Q: The target is the bacterial arsenite oxidase small subunit: MPVKVSRRGFIRTSAVAGAVANPMLAKAGMVMADGKHWPSVKAGNINQLSPGKPVSFHYPDAASPAWLLKLSEPAYEGAGSSGDVVAFSGICTHMGCPVAFKDGRFVCPCHLSMFDPARNGVPYQGLASDYLPQIELRIDSAGDIHAERMSGLIWGRTSDAA

The starting minibinder is: PKISKGNGYTLIEYDPKPGKEGLRRFKIIMPDGAHAVIVTDMRNVVVYMSEKEPSPELLRAVEDKVEEILREEPHLKLKIINTN

This is the structural model for those sequences.
Amino acid sequence: MPVKVSRRGFIRTSAVAGAVANPMLAKAGMVMADGKHWPSVKAGNINQLSPGKPVSFHYPDAASPAWLLKLSEPAYEGAGSSGDVVAFSGICTHMGCPVAFKDGRFVCPCHLSMFDPARNGVPYQGLASDYLPQIELRIDSAGDIHAERMSGLIWGRTSDAA
Amino acid sequence: PKISKGNGYTLIEYDPKPGKEGLRRFKIIMPDGAHAVIVTDMRNVVVYMSEKEPSPELLRAVEDKVEEILREEPHLKLKIINTN
């Protein structure tokens, strides 16, 4: 059975290599770029959100600043009964400067890139050309808001986690 | 992205993100660098202007593109966002 043993080992090795060589799953956001599952992280609580007042957290790891906020309008892929709760990476897609929330949008102080949190973090001013990565949220029966997945790669990284 | 020329402007149509084909983005760029970004979602066509006082030429280019979008998707509502 040397050929069958080689095939079984090859098949098992190919299945593991297939996970690494399957960029479609990572591109579709089903797993992180390194093949690990997205963590679930508590970002805040719905009863502590006020429109226009962002809440700081970190996702998918402690090196990855993020913003949670409630908007005054329904948002693309927004959570909550009114679809108005969103979260984004806090790292500008141009050169990695931290963004701040100001007058209803995210603004990067380094080159004044502006991102619309109601529309998937689309850049519309300044030098950034990539969307600010949006974080998928789930709100449980206690009103706790859980970050579950990020769409898009944080600037300067080869994987989602630093 | 698709890049084309209009009468005195450049139009960029960005490729949709995988799984988000309903979220479209366009940019209109005038020779002097003034621009507008146009984004559609399931409810709205949204226009972001780079200037508080855009030129008549930029406004016309934006209006032409918005009219084209609304012919394709007449249910969308127009919103204009000041970028200052």
């Amino acid at each position: 059975m040397p050929v069958k043993v080689s095939r079984r080992g090859f098949i098992r090795t190919s299945a593991v290599a297939g996970a690494v060589a399957n960029p479609m799953l990572a591109k579709a956001g089903m797993v992180m770029a390194d093949g690990k599952h997205w963590p679930s992280v508590k970002a805040g609580n719905i009863n502590q959100l006020s429109p226009g007042k962002p809440v700081s957290f970190h996702y998918p790891d402690a090196a990855s600043p993020a913003w949670l906020l409630k908007l005054s309008e329904p948002a693309y892929e927004g959570a909550g009964s009114s679809g108005d709760v969103v979260a984004f990476s806090g790292i500008c897609t141009h050169m990695g400067c931290p963004v701040a929330f100001k007058d209803g949008r995210f603004v990067c102080p380094c080159h004044l890139s502006m991102f619309d949190p109601a529309r998937n973090g689309v850049p519309y001013q300044g030098l950034a050309s990539d969307y600010l990565p949006q974080i998928e949220l789930r709100i449980d029966s206690a009103g706790d808001i859980h970050a579950e997945r990020m769409s898009g790669l944080i600037w300067g990284r080869t994987s989602d986690a630093a | 992205p698709k890049i084309s020329k209009g009468n005195g402007y450049t139009l960029i149509e960005y490729d949709p993100k995988p799984g988000k084909e309903g979220l479209r983005r366009f940019k209109i760029i005038m020779p002097d660098g003034a621009h507008a970004v146009i984004v559609t979602d399931m409810r709205n066509v949204v226009v972001y202007m780079s200037e508080k006082e855009p030129s008549p030429e930029l406004l016309r280019a934006v209006e032409d593109k918005v009219e084209e979008i609304l012919r394709e998707e007449p249910h969308l509502k127009l919103k204009i966002i000041n970028t200052n």

A: Every structure and outcome here is a computed prediction, with no laboratory measurement behind it.

Q: Does the binder's Arg25→Lys variant bind the target better or worse than the starting sequence?

A: Better; predicted binding improves, and this becomes the parent sequence. On the binder's third strand, Arg25 lies against target Val122, Pro123 and Tyr131 and hydrogen-bonds to the Ser129 backbone. Lysine keeps the positive charge and the Val122 contact but bonds to the Pro123 backbone instead. Binder His35 loses a bond to the target's Tyr124 backbone, and binder Tyr48 loses touch with Val122, so the contacts do not readily explain the gain.

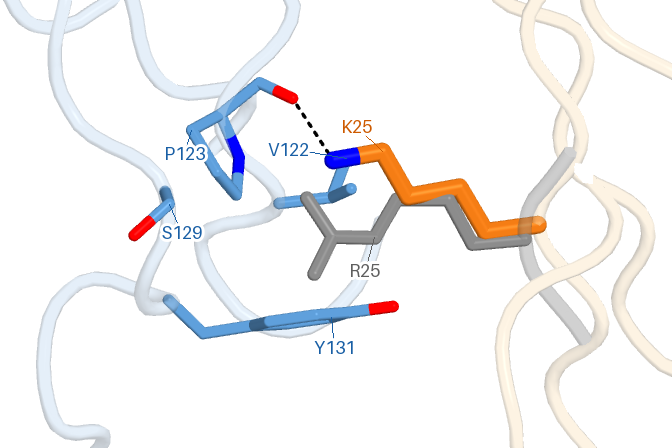
Arg25→Lys, with the old side chain gray, the new one orange, and target Val122, Pro123, Ser129 and Tyr131 blue. In every panel, a dashed line is a polar contact in that particular model; the text goes by what most predictions agree on, which may be fewer bonds.

Q: Suppose Leu23→His and Lys79→Ser are introduced together. What happens to binding?

A: It likely weakens greatly, and the binder cannot be placed reliably. In the parent sequence, loop residue Leu23 rests against target Tyr76 and Asn120, while Lys79, on the sixth strand, forms a salt bridge with target Glu73. Losing either the hydrophobic contact or the charge pair could be responsible.

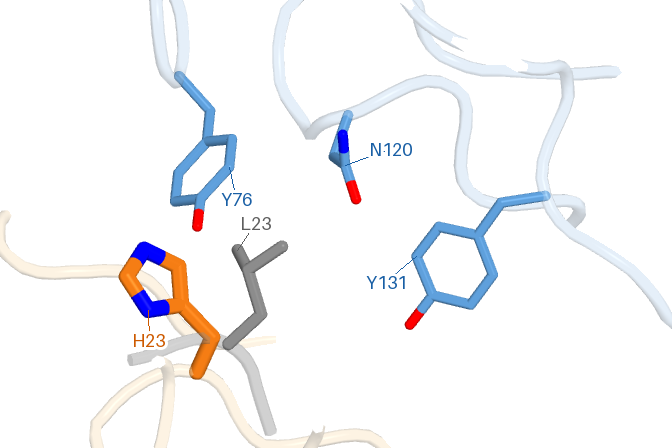
Leu23→His, overlaid on the parent pose beside target Tyr76, Asn120 and Tyr131.

Q: Is Tyr48→Ile worth keeping for binding purposes?

A: No, predicted binding declines steeply, leaving no dependable model of the complex. Tyr48, on the binder's fifth strand, hydrogen-bonds to target Asp116 and lies against both Asp116 and Tyr124. Isoleucine has neither the hydroxyl nor the broad ring, which probably accounts for the loss.

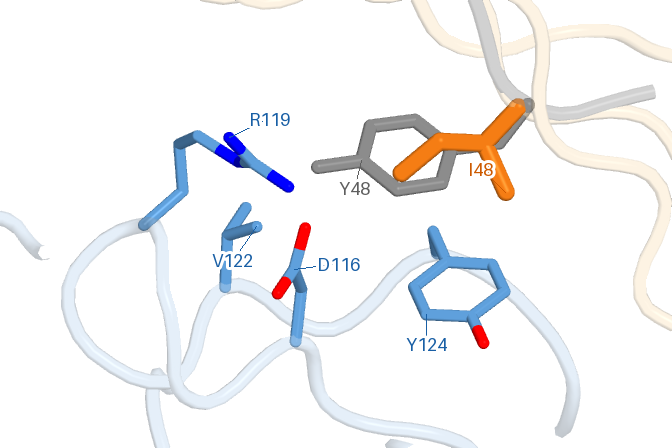
Tyr48→Ile, overlaid on the parent pose near target Asp116, Arg119, Val122 and Tyr124.

Q: Is the Lys79→Phe variant a stronger or a weaker candidate?

A: Much weaker, by prediction, and its position on the target is uncertain. Lysine sits near the like-charged target Arg119 but pairs with Glu73. A neutral ring removes both repulsion and attraction, suggesting that the salt bridge matters more, or that the ring fits poorly.

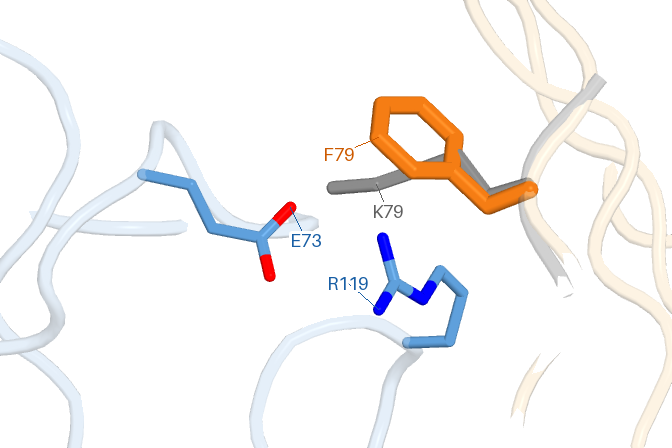
Lys79→Phe, overlaid on the parent pose with target Glu73 and Arg119.

Q: I'm deciding whether to order Lys25→Glu with Tyr48→Trp. Does it bind better or worse than the parent sequence?

A: Far worse; computed binding drops and no trustworthy arrangement emerges. Glutamate cannot donate lysine's hydrogen bond to the target's Pro123 backbone, and tryptophan adds bulk while removing the hydroxyl that reaches target Asp116. Their effects cannot be separated here.

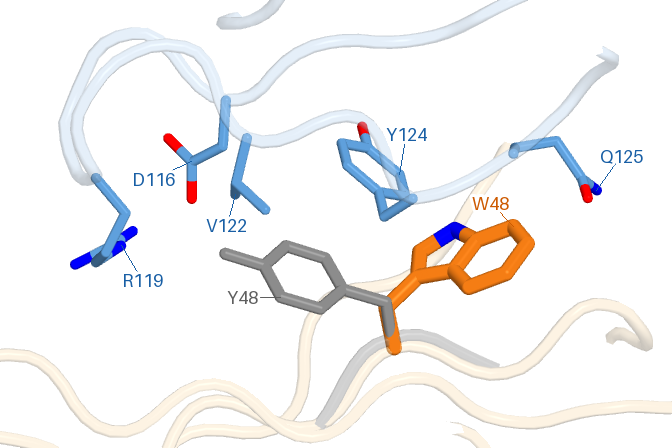
Tyr48→Trp, overlaid on the parent pose among target Asp116, Arg119, Val122, Tyr124 and Gln125.

Q: What happens to binding if Val47→Ile is introduced?

A: Probably little change at all, so valine stays. Neither side chain makes a lasting target contact from this fifth-strand position. Its neighbor Tyr48 gains a hydrogen bond to target Arg119, without a predicted benefit.

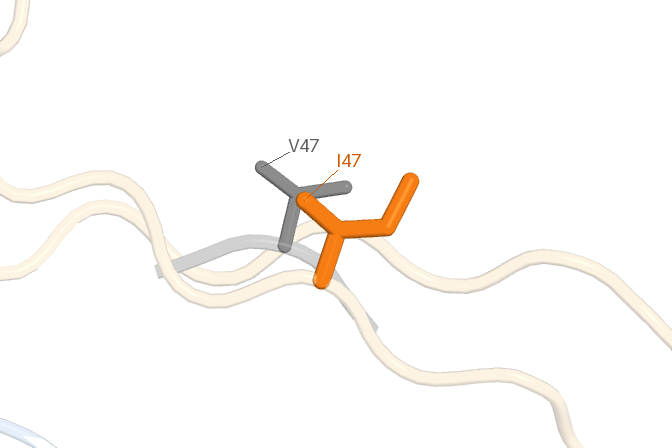
Val47→Ile, with no target residue near enough to be drawn.

Q: Would Ser50→Gly be worth adopting?

A: Not especially; modelled binding barely changes, and serine stays. Either residue only grazes target Gln125 from this loop, so the serine side chain seems to contribute little. The binder shifts position, and its Tyr48 again gains a bond to target Arg119.

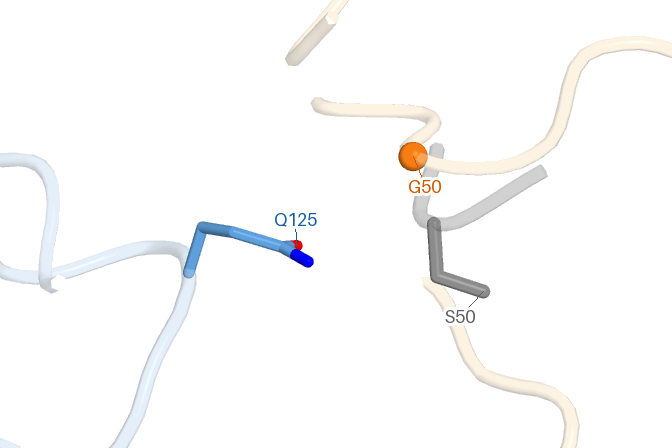
Ser50→Gly near target Gln125, with the parent binder overlaid on the new pose.

Q: Does Leu23→Lys make a stronger or a weaker candidate?

A: A far weaker one, the prediction suggests, with no well-defined placement. Leucine offers a compact, nonpolar surface to target Tyr76 and Asn120. A flexible, charged lysine presumably suits that spot poorly, since burying a charge means stripping away its water.

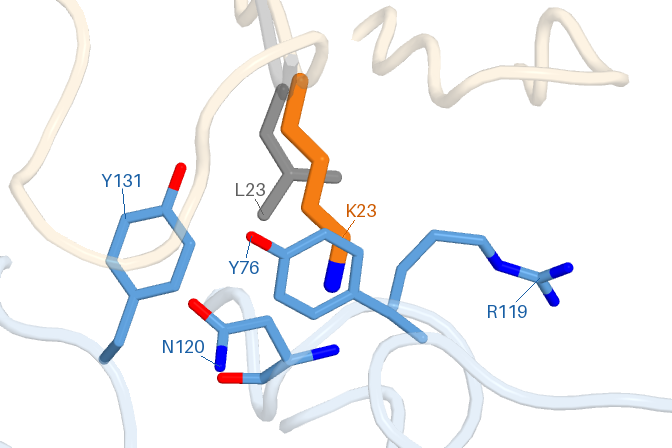
Leu23→Lys, overlaid on the parent pose near target Tyr76, Arg119, Asn120 and Tyr131.

Q: Does Tyr48→Met with Thr83→Gln bind better or worse than the parent sequence?

A: Much worse in the prediction, which leaves the complex unresolved. Methionine cannot reproduce tyrosine's hydrogen bond to target Asp116. Binder Thr83, in a loop, touches target Tyr124 and bonds to Gln125, contacts a longer glutamine might disturb. Losing Tyr48 could be enough, given the isoleucine result, but this pair does not isolate it.

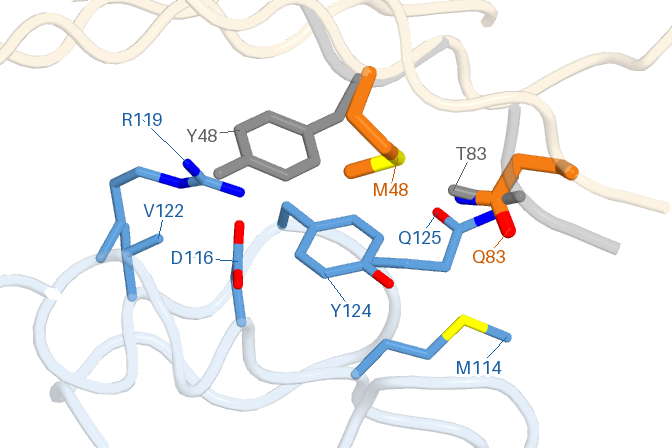
Tyr48→Met and Thr83→Gln, overlaid on the parent pose near target Asp116, Val122, Tyr124 and Gln125.

Q: Suppose Lys20→Phe and Glu53→Lys are introduced. What happens?

A: Binding is expected to weaken. Binder loop residue Lys20 forms a salt bridge with target Glu77 and a hydrogen bond with Asn120. Phenylalanine trades these for contact with target Tyr76 and Ser151, while binder Tyr48 gains a bond to Arg119. Binder position 53, also in a loop, has no consistent contact either way, so losing Lys20 is the likelier cause, though unproven.

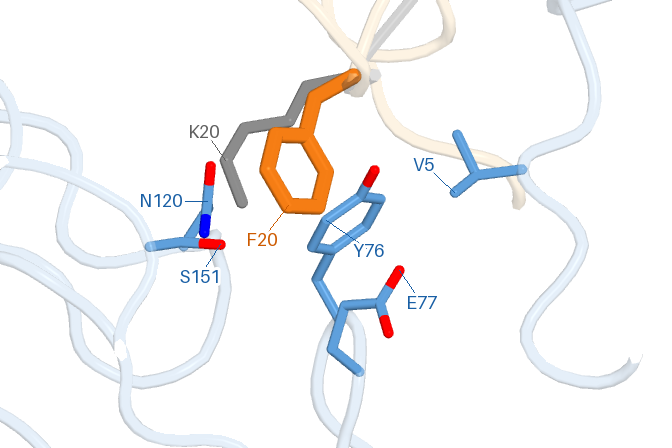
Lys20→Phe with target Tyr76, Glu77, Asn120 and Ser151.

Q: Is Lys25→Ile a replacement to keep?

A: No, predicted binding falls sharply. Isoleucine touches target Val122 and Tyr131, and binder Tyr48 gains the Arg119 bond, but the hydrogen bond to the target's Pro123 backbone disappears. Both lysine and arginine reach the target backbone, so this position appears to favor a long, positive hydrogen-bond donor.

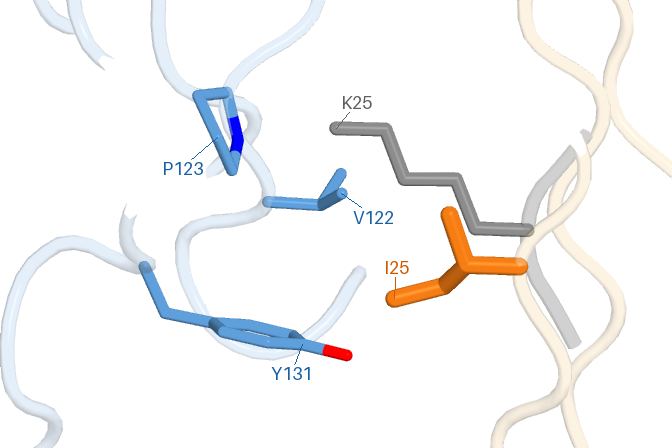
Lys25→Ile with target Val122, Pro123 and Tyr131.

Q: Would Leu23→Glu be a stronger or a weaker candidate?

A: Much weaker, as computed, with no convincing bound arrangement. Both charges now fare badly in place of leucine, which points to a need for nonpolar contact with target Tyr76 and Asn120.

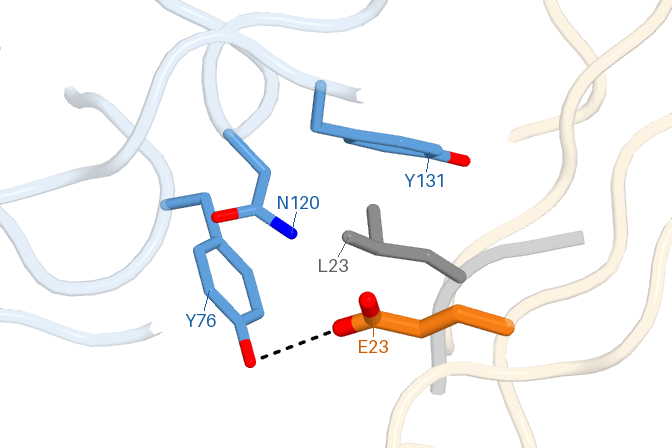
Leu23→Glu beside target Tyr76, Asn120 and Tyr131.

Q: If I order Ser50→Gln with Lys79→Phe, should I expect better or worse binding?

A: Far worse; predicted binding drops and the binder's placement is unclear. Lys79→Phe, which removes the salt bridge to target Glu73, is already very damaging alone. Glutamine at binder position 50, where serine just brushes target Gln125, does not rescue it.

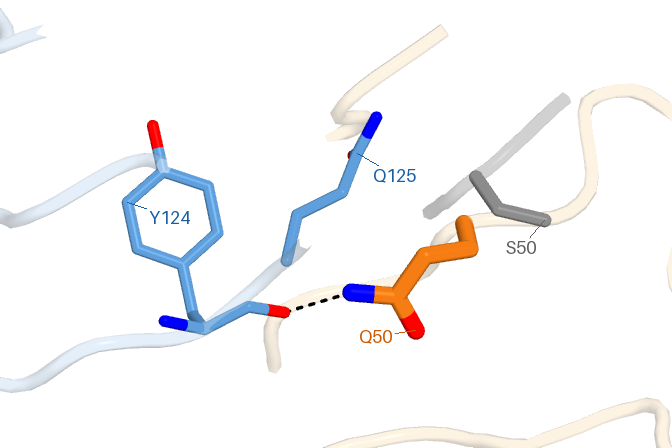
Ser50→Gln near target Tyr124 and Gln125.

Q: What would Leu23→Tyr together with Arg43→Glu do to binding?

A: It would probably weaken severely, and the model settles on no reliable complex. Tyrosine may be too bulky for leucine's place against target Tyr76 and Asn120. Binder loop residue Arg43 only skims target Pro74, but reversing its charge could also contribute.

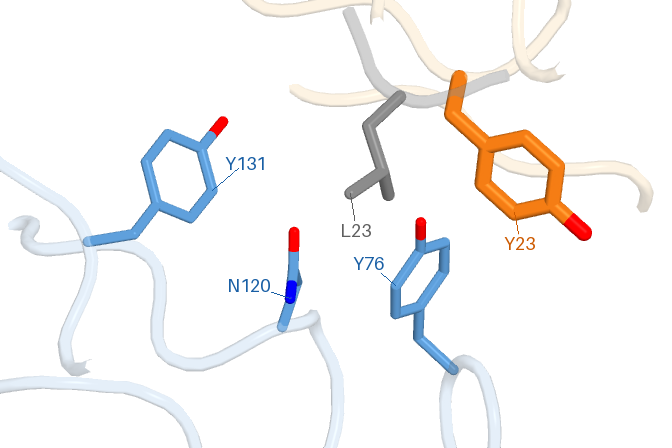
Leu23→Tyr beside target Tyr76, Asn120 and Tyr131.

Q: If Lys79→Arg were adopted, would it be worth keeping?

A: Not especially; predicted binding is about the same, so lysine stays. Arginine preserves the salt bridge to target Glu73 and remains near Arg119, consistent with either positive side chain serving here. Binder His35 and Tyr48 gain hydrogen bonds to the target's Tyr124 backbone and Arg119, respectively, to no evident advantage.

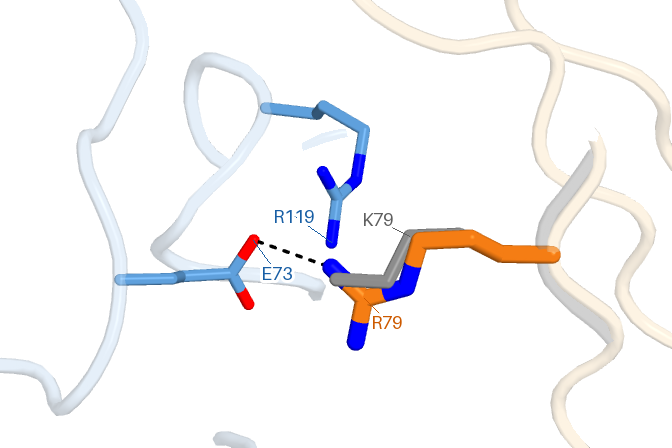
Lys79→Arg with target Glu73 and Arg119.

Q: Is Lys17→Gln with His35→Ser a stronger or a weaker candidate?

A: Stronger, according to the prediction, and both replacements join Lys25 in the parent sequence. Glutamine keeps the loop's contact with target Tyr131, while serine, on the fourth strand, gives up histidine's hydrogen bond to target Gln125. The binder also repositions. These contacts do not explain the gain, and neither replacement can be credited alone.

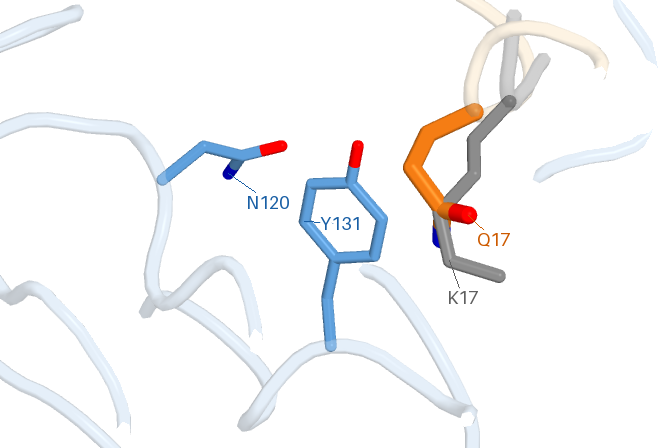
Lys17→Gln near target Asn120 and Tyr131, with the previous binder overlaid on the new pose.

Q: Does the Asp41→Val variant bind better or worse than this parent sequence?

A: Better; modelled binding improves, and valine is carried forward. On the fourth strand, Asp41 forms a salt bridge with target Arg119. Valine gives up that pairing but still touches Arg119 and adds target Tyr76, so nonpolar contact may suit this spot better. As the binder shifts, its Gln17 and Lys20 gain hydrogen bonds to target Asn120, and its Lys25 switches from the Pro123 backbone to that of Ser129. Binder Val39 and Arg43 lose touch with target Arg119 and Pro74, respectively.

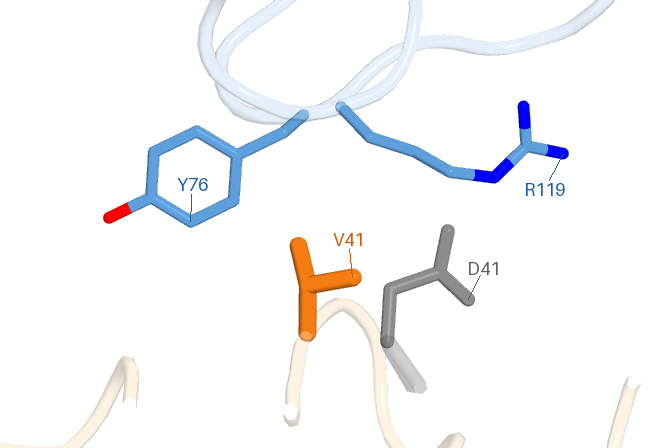
Asp41→Val with target Tyr76 and Arg119.

Q: Which sequence ranks best overall?

A: The one carrying Lys17→Gln, Arg25→Lys, His35→Ser and Asp41→Val. Its predicted binding is far better than the start's, and its interface is modelled with confidence.

Its sequence is: PKISKGNGYTLIEYDPQPGKEGLRKFKIIMPDGASAVIVTVMRNVVVYMSEKEPSPELLRAVEDKVEEILREEPHLKLKIINTN

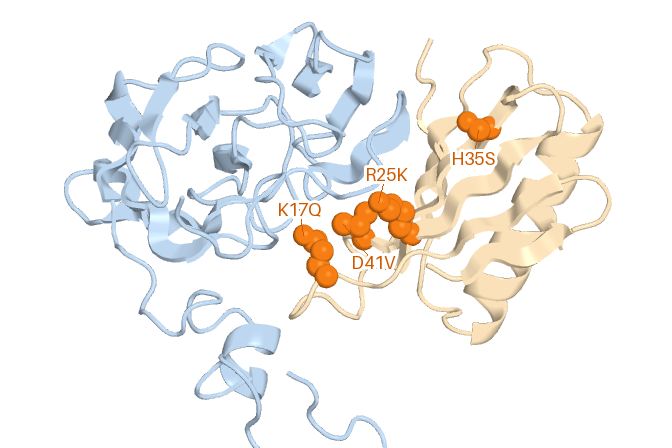
The whole final complex, with the target pale blue, the binder pale orange and the side chains that differ from the start as orange spheres.

Q: What does this target want from a binder?

A: The predictions favor compact, nonpolar side chains around target Tyr76, supplied by binder Leu23 and Val41. They also favor binder Tyr48, whose hydroxyl reaches target Asp116 while its ring meets Val122 and Tyr124. Binder Val37, Val39, Met42, Val46 and Ile81 extend the nonpolar surface, though no variant tests them.

Long, positive side chains are favored at binder position 25, to bond with the target backbone, and probably at 20, facing target Glu77 and Asn120. Binder position 79 accepts lysine or arginine, although its salt bridge to Glu73 is absent from the final model. Binder Gln17 and Ser35 are supported only as a pair.

The predictions argue against a charge at binder position 23, against replacing Tyr48, and against hydrophobic replacements for Lys25 or Lys79. They also suggest judging each salt bridge separately, since valine outranks aspartate at binder position 41 even beside the target's positive Arg119.